A nanobody against an Atopobiaceae helix-turn-helix regulator

The target was a helix-turn-helix transcriptional regulator from Atopobiaceae, possibly just one domain of it. The site was a helical stretch and nearby loops, with a mix of hydrophobic and charged side chains. All structures and binding changes described here were computed, and none was observed in an experiment.

Target sequence: MLHAMQIIPDVARTHVCTQVEVDMRSMLKVRLFEADMSQKELAERVGVSKDTVWRWTTDEGVGSMTLRRAVEVSEVLGCDVDGQFGLFRR

Starting nanobody (VHH): QVQLQESGGGLVQAGGSLRLSCAGSGRTSSIYVVAWFRQAPGKEREFVSSIRMSDGSAVYRDSVKGRFTIARDNAANAVYLQMNSLKPEDTAVYYCAALLRREISDYWGQGTQVTVSS

Backbone model:
């Protein structure tokens, strides 16, 4: 039982833990939803492609957003750069 | 799919209170964020409040902070908006909307009228 629990926590509970995302999650899709704004409209207002905005909505791509871009996006959306009401979550 | 139905709207005097409900049916376990929006005649629809279903984190537009409270009831598949200290400028059709984590489209209710008289 202890051997199974020791292995299972590494596999079963670690399966849950290792599938817990990296440190950052994109909140951009949520902030767009709250602002009632499309990805296309955000792209136009910030001056980037729609593909760039889409990338920023993904957990894998949000890290490509420079600090300058994050400030511009937060100003357009009326949200914060970081924190509970920001563009990403740890 | 997800269906949303608002209820709890009505006519109330300034200073009064109402509680709006947003009841969900269908694949409600996939809902990530529920938000309330409102639209007054001749005005653009505006954000009121949102709640993240996983941890209850709430956001409010500045003009309703301290007066409105959003809360979830996961067992009832519902989200509530408690509206206190109502003002005539709160008069609008109130919509609930849901954002699902893995879907592109949002889901919207049909709206419930809130009218605040002087």
């Amino acid at each position: 039982m202890l051997h199974a629990m020791q292995i299972i926590p590494d596999v079963a509970r670690t399966h849950v833990c290792t599938q817990v995302e990296v440190d950052m999650r994109s909140m951009l899709k949520v902030r767009l939803f709250e602002a009632d704004m499309s990805q296309k409209e955000l792209a136009e207002r910030v001056g980037v492609s729609k593909d760039t905005v889409w990338r920023w909505t993904t957990d894998e791509g949000v890290g490509s957003m420079t600090l300058r871009r994050a400030v511009e996006v937060s100003e357009v959306l009326g949200c914060d750069v970081d924190g509970q009401f920001g563009l990403f979550r740890r | 799919q997800v269906q949303l139905q608002e209820s709890g709207g009505g006519l109330v005097q300034a200073g009064g209170s109402l509680r709006l409900s947003c009841a969900g049916s269908g694949r409600t376990s996939s809902i990530y964020v529920v938000a309330w929006f409102r639209q007054a005649p001749g005005k653009e629809r505006e954000f009121v409040s949102s709640i993240r279903m996983s941890d209850g984190s709430a956001v409010y537009r500045d003009s309703v902070k301290g007066r409105f409270t959003i809360a979830r009831d996961n067992a009832a598949n519902a989200v509530y908006l408690q509206m206190n200290s109502l003002k005539p400028e709160d008069t609008a059709v109130y919509y609930c909307a849901a954002l699902l984590r893995r879907e592109i489209s949002d889901y919207w209710g049909q709206g419930t009228q809130v009218t605040v008289s002087s």

Numbering is sequential along each chain rather than by an antibody scheme. At the start, binder Val33, Ala35, Phe37, Ala97, Leu99 and Asp106 surrounded target Phe33. Binder Ser50 hydrogen-bonded to target Glu34, and framework Arg45 formed a salt bridge with target Asp36. Each variant carried one new binder mutation and was compared with the best design so far.

1. With Tyr32Ala in CDR1, predicted binding stayed about the same. The tyrosine had rested against target Val30, while alanine made no lasting contact. That contact seemed dispensable, perhaps because binder Val33 and Leu99 also covered target Val30. The starting design was kept.

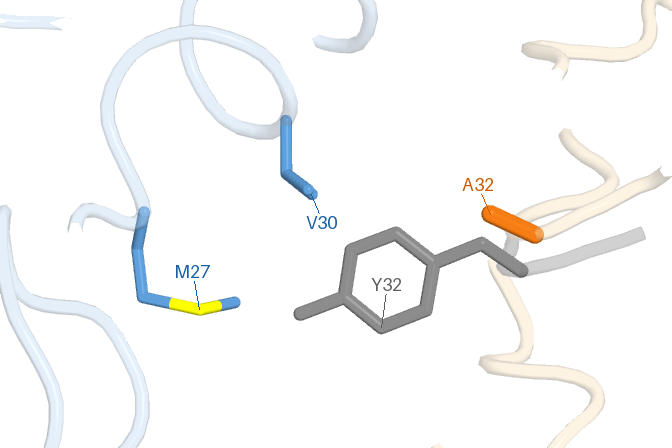
Tyr32Ala near target Met27 and Val30, with the old side chain in gray, the new one in orange and target residues in blue. In every panel, a dashed line is a polar contact in that particular model; some don't hold up in repeat predictions, and the text doesn't count them.

2. Ala35Glu, also in CDR1, made predicted binding far worse and was dropped. Alanine had sat against target Phe33, and the variant could not be placed reliably on the target. A longer, charged side chain was probably hard to bury beside that ring, especially with acidic target Glu34 nearby.

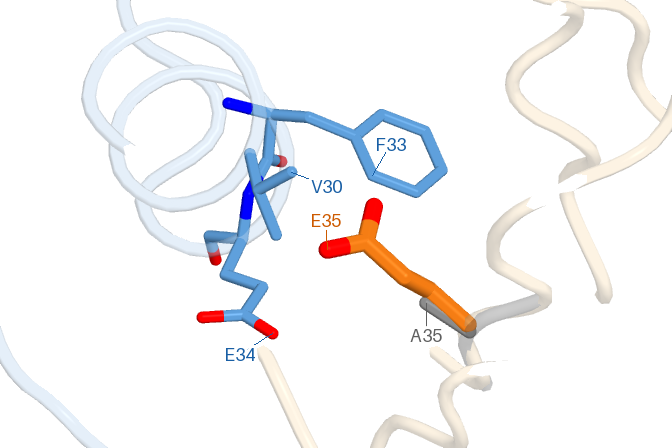
Ala35Glu laid onto the earlier design's pose, with target Val30, Phe33 and Glu34.

3. For Asp55Arg in CDR2, the predicted result was no real change in binding. Aspartate had made no stable contact. Arginine lay against target Arg89, while binder Arg52 traded that partner for target Met27. Repulsion between positive charges may have offset the new packing, and the mutation was not kept.

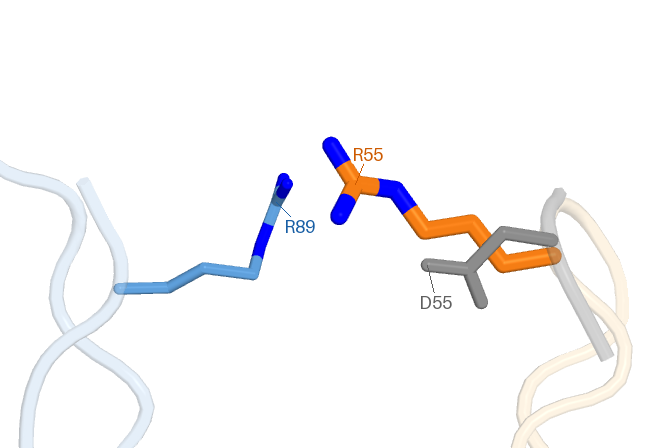
Asp55Arg with target Arg89.

4. Modelled binding deteriorated after Asp106Met in CDR3, so it was set aside. Aspartate had touched target Phe33, but the methionine variant had no dependable binding pose. Methionine often suits an aromatic partner, so its length may have been the problem here.

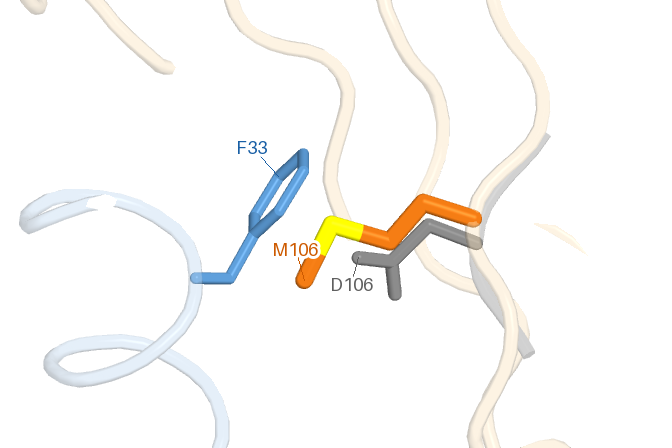
Asp106Met with target Phe33.

5. Ser57Thr in CDR2 moved predicted binding upward and became the best design so far. Serine's hydrogen bond to target Gln84 gave way to packing against the same residue. Threonine's extra methyl group may have fitted this surface better, even though binder Arg52 now came close to the like charge of target Arg31.

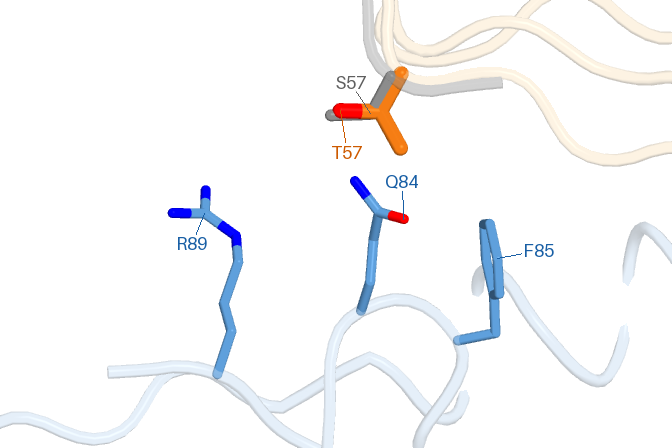
Ser57Thr with target Gln84, Phe85 and Arg89.

6. When Ile104Glu was introduced in CDR3, binding was expected to remain much as it was. Isoleucine had only grazed target Lys29, and glutamate formed no lasting contact, despite its complementary charge. Binder Arg52 also moved away from target Arg31, with no evident benefit. Isoleucine stayed.

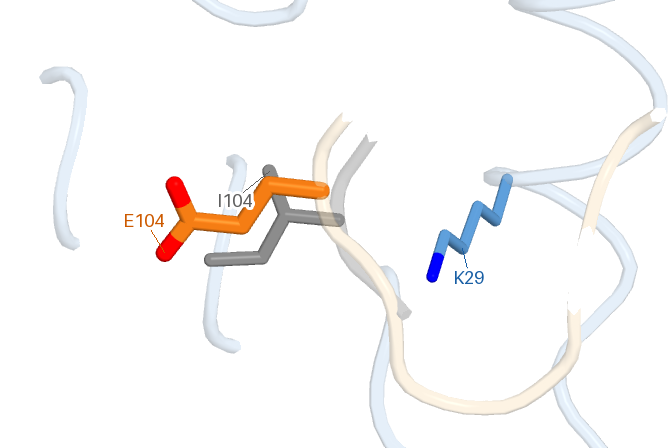
Ile104Glu with target Lys29.

7. Val33Met in CDR1 sharply reduced predicted binding and was discarded. Valine had nestled against target Val30 and Phe33, whereas the methionine variant gave no trustworthy pose. Both side chains are hydrophobic, which suggested that the particular fit mattered.

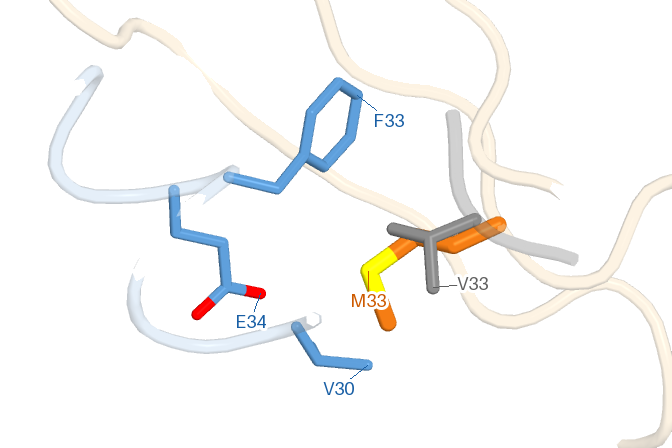
Val33Met with target Val30, Phe33 and Glu34.

8. Leu99Phe in CDR3 was predicted to bind much more weakly and was also dropped. Leucine had bridged target Lys29, Val30 and Phe33. With phenylalanine, the complex could not be modelled with confidence. A broad, rigid ring probably could not fit the space that leucine filled.

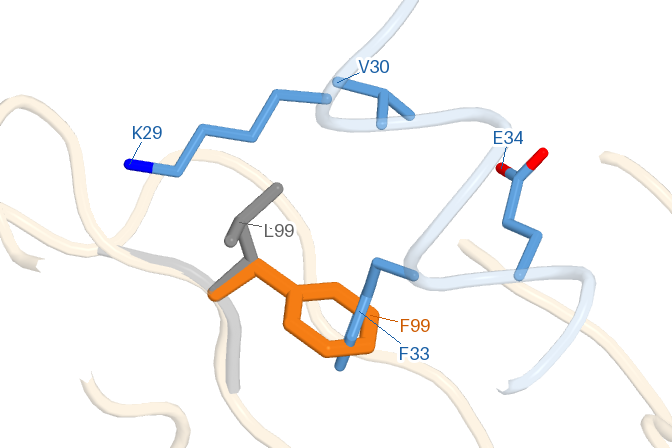
Leu99Phe laid onto the earlier design's pose, with target Lys29, Val30, Phe33 and Glu34.

9. Predicted binding improved after Val59Arg in CDR2, which was carried forward with Ser57Thr. Valine had touched only target Phe85. Arginine kept that contact, lay against target Glu34, formed a salt bridge with it and hydrogen-bonded to the backbone of target Gly78. Binder Thr57 also reached target Phe85, and binder Arg52 drew back from target Arg31. The gains apparently outweighed the new arginine's own closeness to target Arg31.

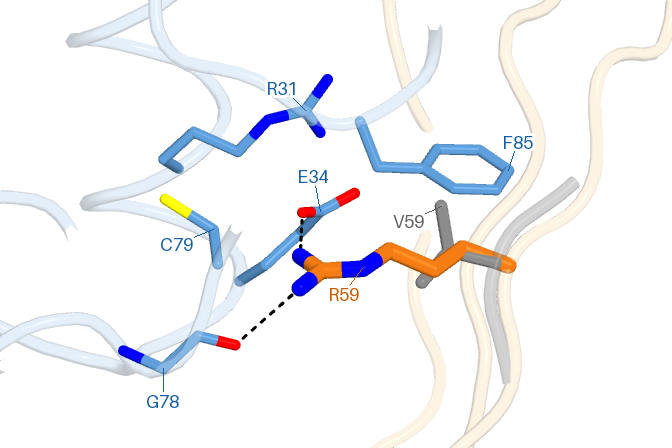
Val59Arg with target Arg31, Glu34, Gly78, Cys79 and Phe85.

10. Val33Tyr left computed binding essentially level and was not adopted. Tyrosine retained valine's contacts with target Val30 and Phe33 and added one with target Met27. The extra contact brought no gain, but tolerance of such a large ring argued against size alone explaining the methionine result.

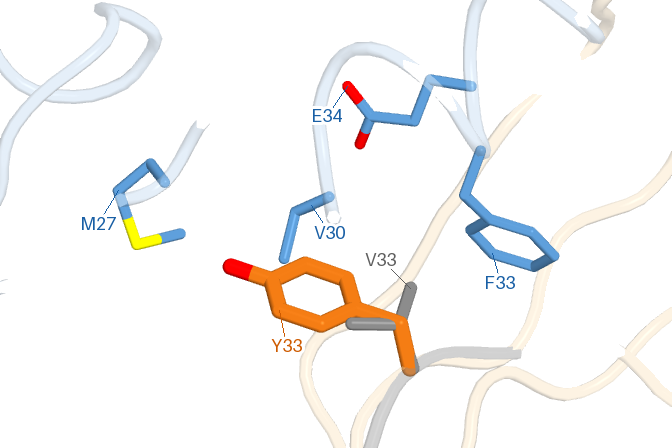
Val33Tyr with target Met27, Val30, Phe33 and Glu34.

11. With Val33Leu, binding was predicted to weaken greatly, so valine stayed. Leucine still touched target Phe33 but lost target Val30. Valine and tyrosine, the side chains that fared best here, each reached both residues, suggesting that this position needed a shape able to span the pair.

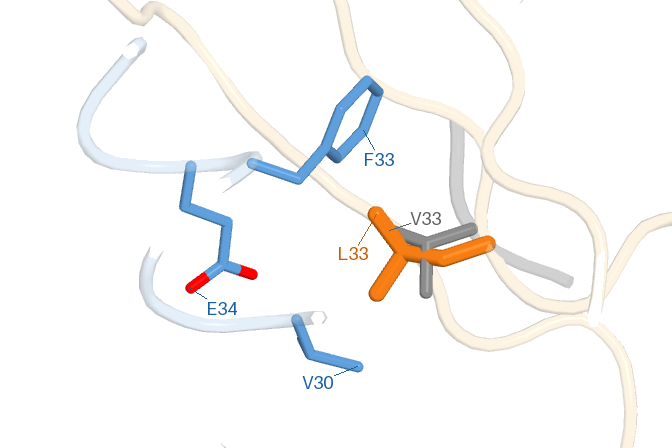
Val33Leu with target Val30, Phe33 and Glu34.

12. Glu103Asp in CDR3 gave predicted binding comparable to the best design so far and was not kept. Glutamate had a backbone hydrogen bond to target Lys29, while the shorter aspartate only brushed that residue. The bond seemed to contribute little at this spot.

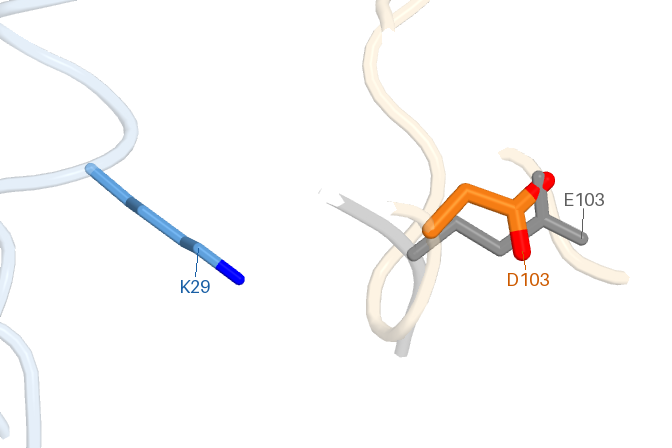
Glu103Asp with target Lys29.

13. Ala58Leu in CDR2 meant worse predicted binding, and alanine was retained. Both side chains made only glancing contact with target Phe85, so local contacts did not explain the loss. Elsewhere, binder Arg52 approached target Arg31 and binder Arg101 approached target Arg25. Those like-charge pairs may have contributed, though both had appeared in other designs without evident harm.

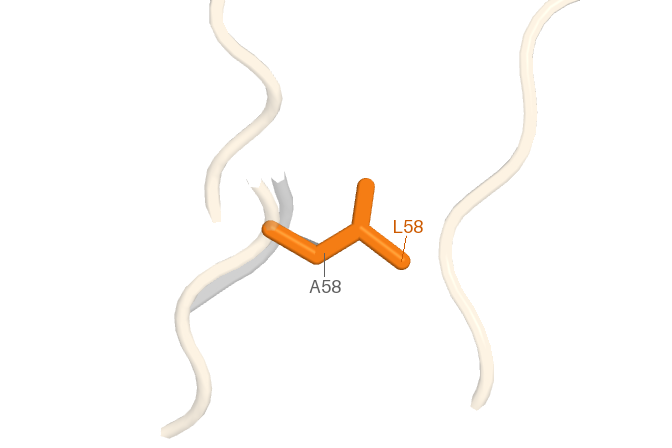
Ala58Leu in the binder, with no target residue close enough to be drawn.

14. Modelled binding remained comparable after Arg59Lys, and arginine stayed. Lysine preserved the salt bridge with target Glu34 and the contact with target Phe85, and it still lay near target Arg31. It lost the packing against target Glu34 and the hydrogen bond to target Gly78, so those appeared secondary to the salt bridge.

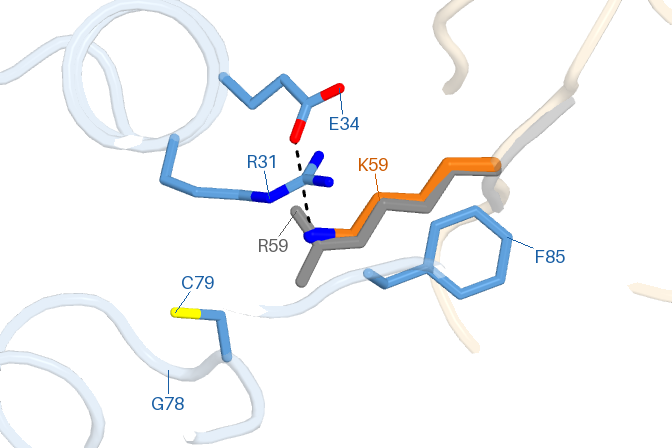
Arg59Lys with target Arg31, Glu34, Gly78, Cys79 and Phe85.

15. Arg59Ser sent predicted binding steeply downward and was discarded. Serine kept only the contact with target Phe85, having neither the reach nor the charge to pair with target Glu34. The two like-charge pairs seen with Ala58Leu also returned. Losing the salt bridge and most of the side chain was the likeliest cause.

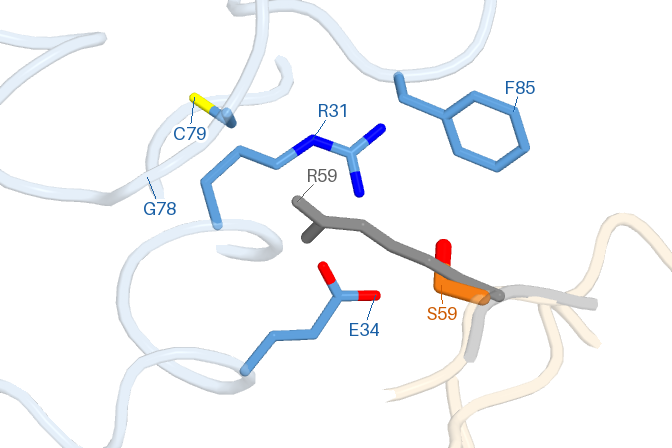
Arg59Ser with target Arg31, Glu34, Gly78, Cys79 and Phe85.

16. When Leu100Pro was made in CDR3, little change in binding was expected. Leucine and proline each just skimmed target Lys29, and binder Arg101 came near target Arg25. The loop apparently tolerated proline's backbone restriction at this peripheral position, but the mutation was not carried forward.

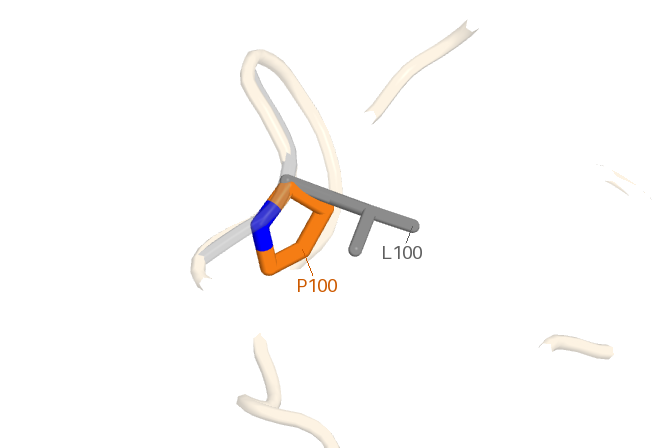
Leu100Pro in the binder, with no target residue close enough to be drawn.

17. Asp106Ala raised predicted binding and joined the best design so far. Like aspartate, alanine sat against target Phe33, and binder Arg101 gained a backbone hydrogen bond to target Lys29. Removing a charge beside the ring probably lowered the cost of shedding water. Given the earlier loss with methionine, the position seemed to favor a side chain that was both nonpolar and small.

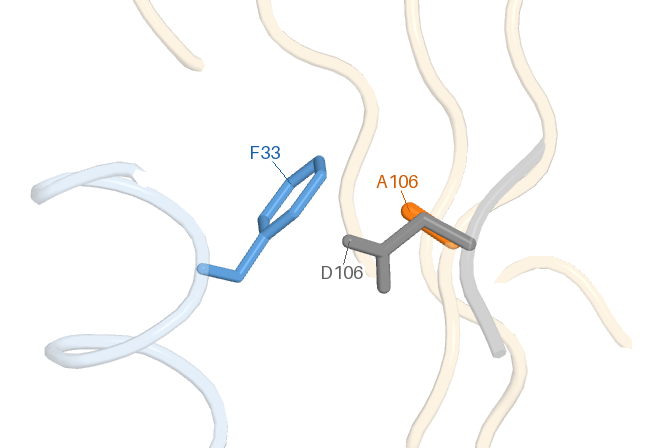
Asp106Ala with target Phe33.

18. Arg59Leu was predicted to weaken binding and was left out. Leucine touched target Phe85 but lost the interactions with target Glu34 and Gly78. Like valine, it offered packing without the salt bridge that arginine and lysine supplied. Its milder loss than serine's may have reflected a larger hydrophobic surface, though the two were tried in slightly different designs.

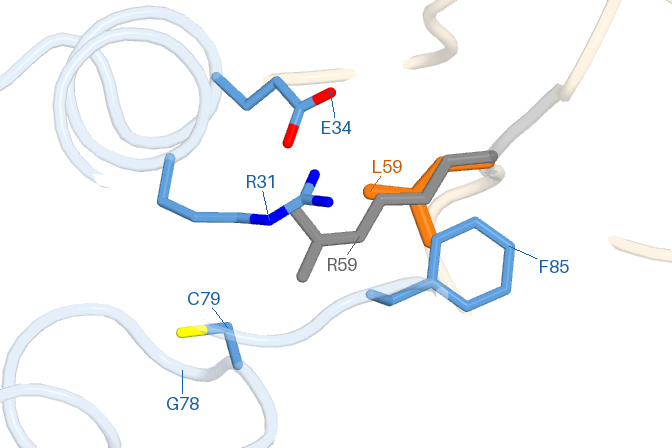
Arg59Leu with target Arg31, Glu34, Gly78, Cys79 and Phe85.

19. Predicted binding held about steady after Arg52Gly in CDR2, and arginine was retained. It had lain against target Arg89, whereas glycine made no lasting contact. Lost packing and relief from charge repulsion may have roughly cancelled.

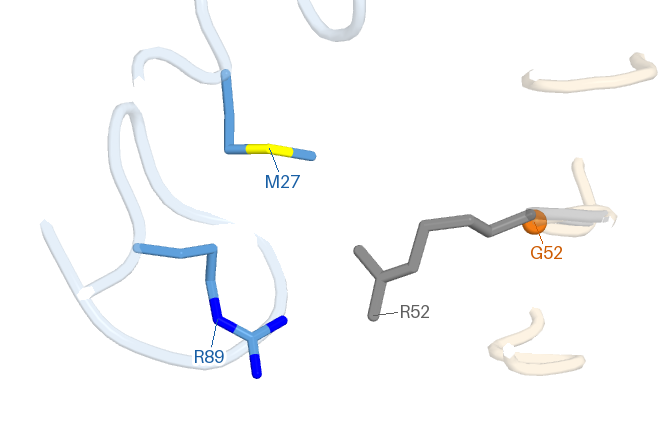
Arg52Gly with target Met27 and Arg89.

The best design overall was Ser57Thr+Val59Arg+Asp106Ala. It was predicted to bind far better than the starting nanobody, with a confidently modelled interface.

Final sequence: QVQLQESGGGLVQAGGSLRLSCAGSGRTSSIYVVAWFRQAPGKEREFVSSIRMSDGTARYRDSVKGRFTIARDNAANAVYLQMNSLKPEDTAVYYCAALLRREISAYWGQGTQVTVSS

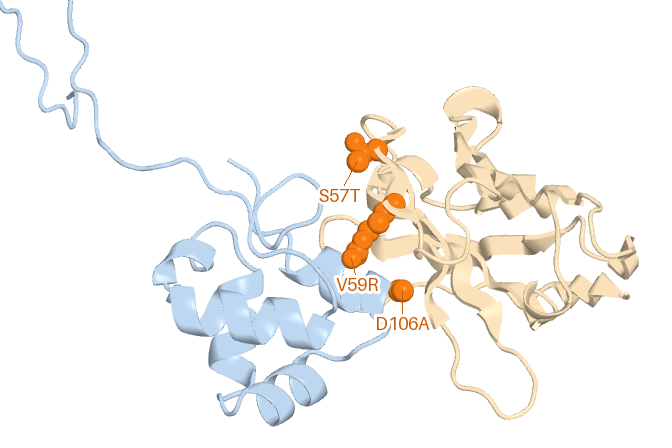
The whole final complex, with the target in pale blue, the binder in pale orange and the side chains that differ from the start as orange spheres.

The predictions favored a closely fitted hydrophobic pocket around target Val30 and Phe33. On the binder, that meant small, uncharged residues at 35 and 106, leucine at 99, and valine or tyrosine at 33. Beside the pocket, they favored a long, positive side chain at binder position 59, arginine or lysine, to pair with target Glu34 while touching target Phe85. Threonine was preferred to serine at binder position 57, against target Gln84. Binder Phe37, Arg45, Phe47, Ser50 and Ala97 also held contacts in the final interface but were never varied.

The substitutions tried at binder positions 32, 52, 55, 100, 103 and 104 made little predicted difference. The things to avoid, by these predictions, were charge or extra bulk at 35 and 106, phenylalanine at 99, methionine or leucine at 33, leucine at 58, and an uncharged side chain at 59.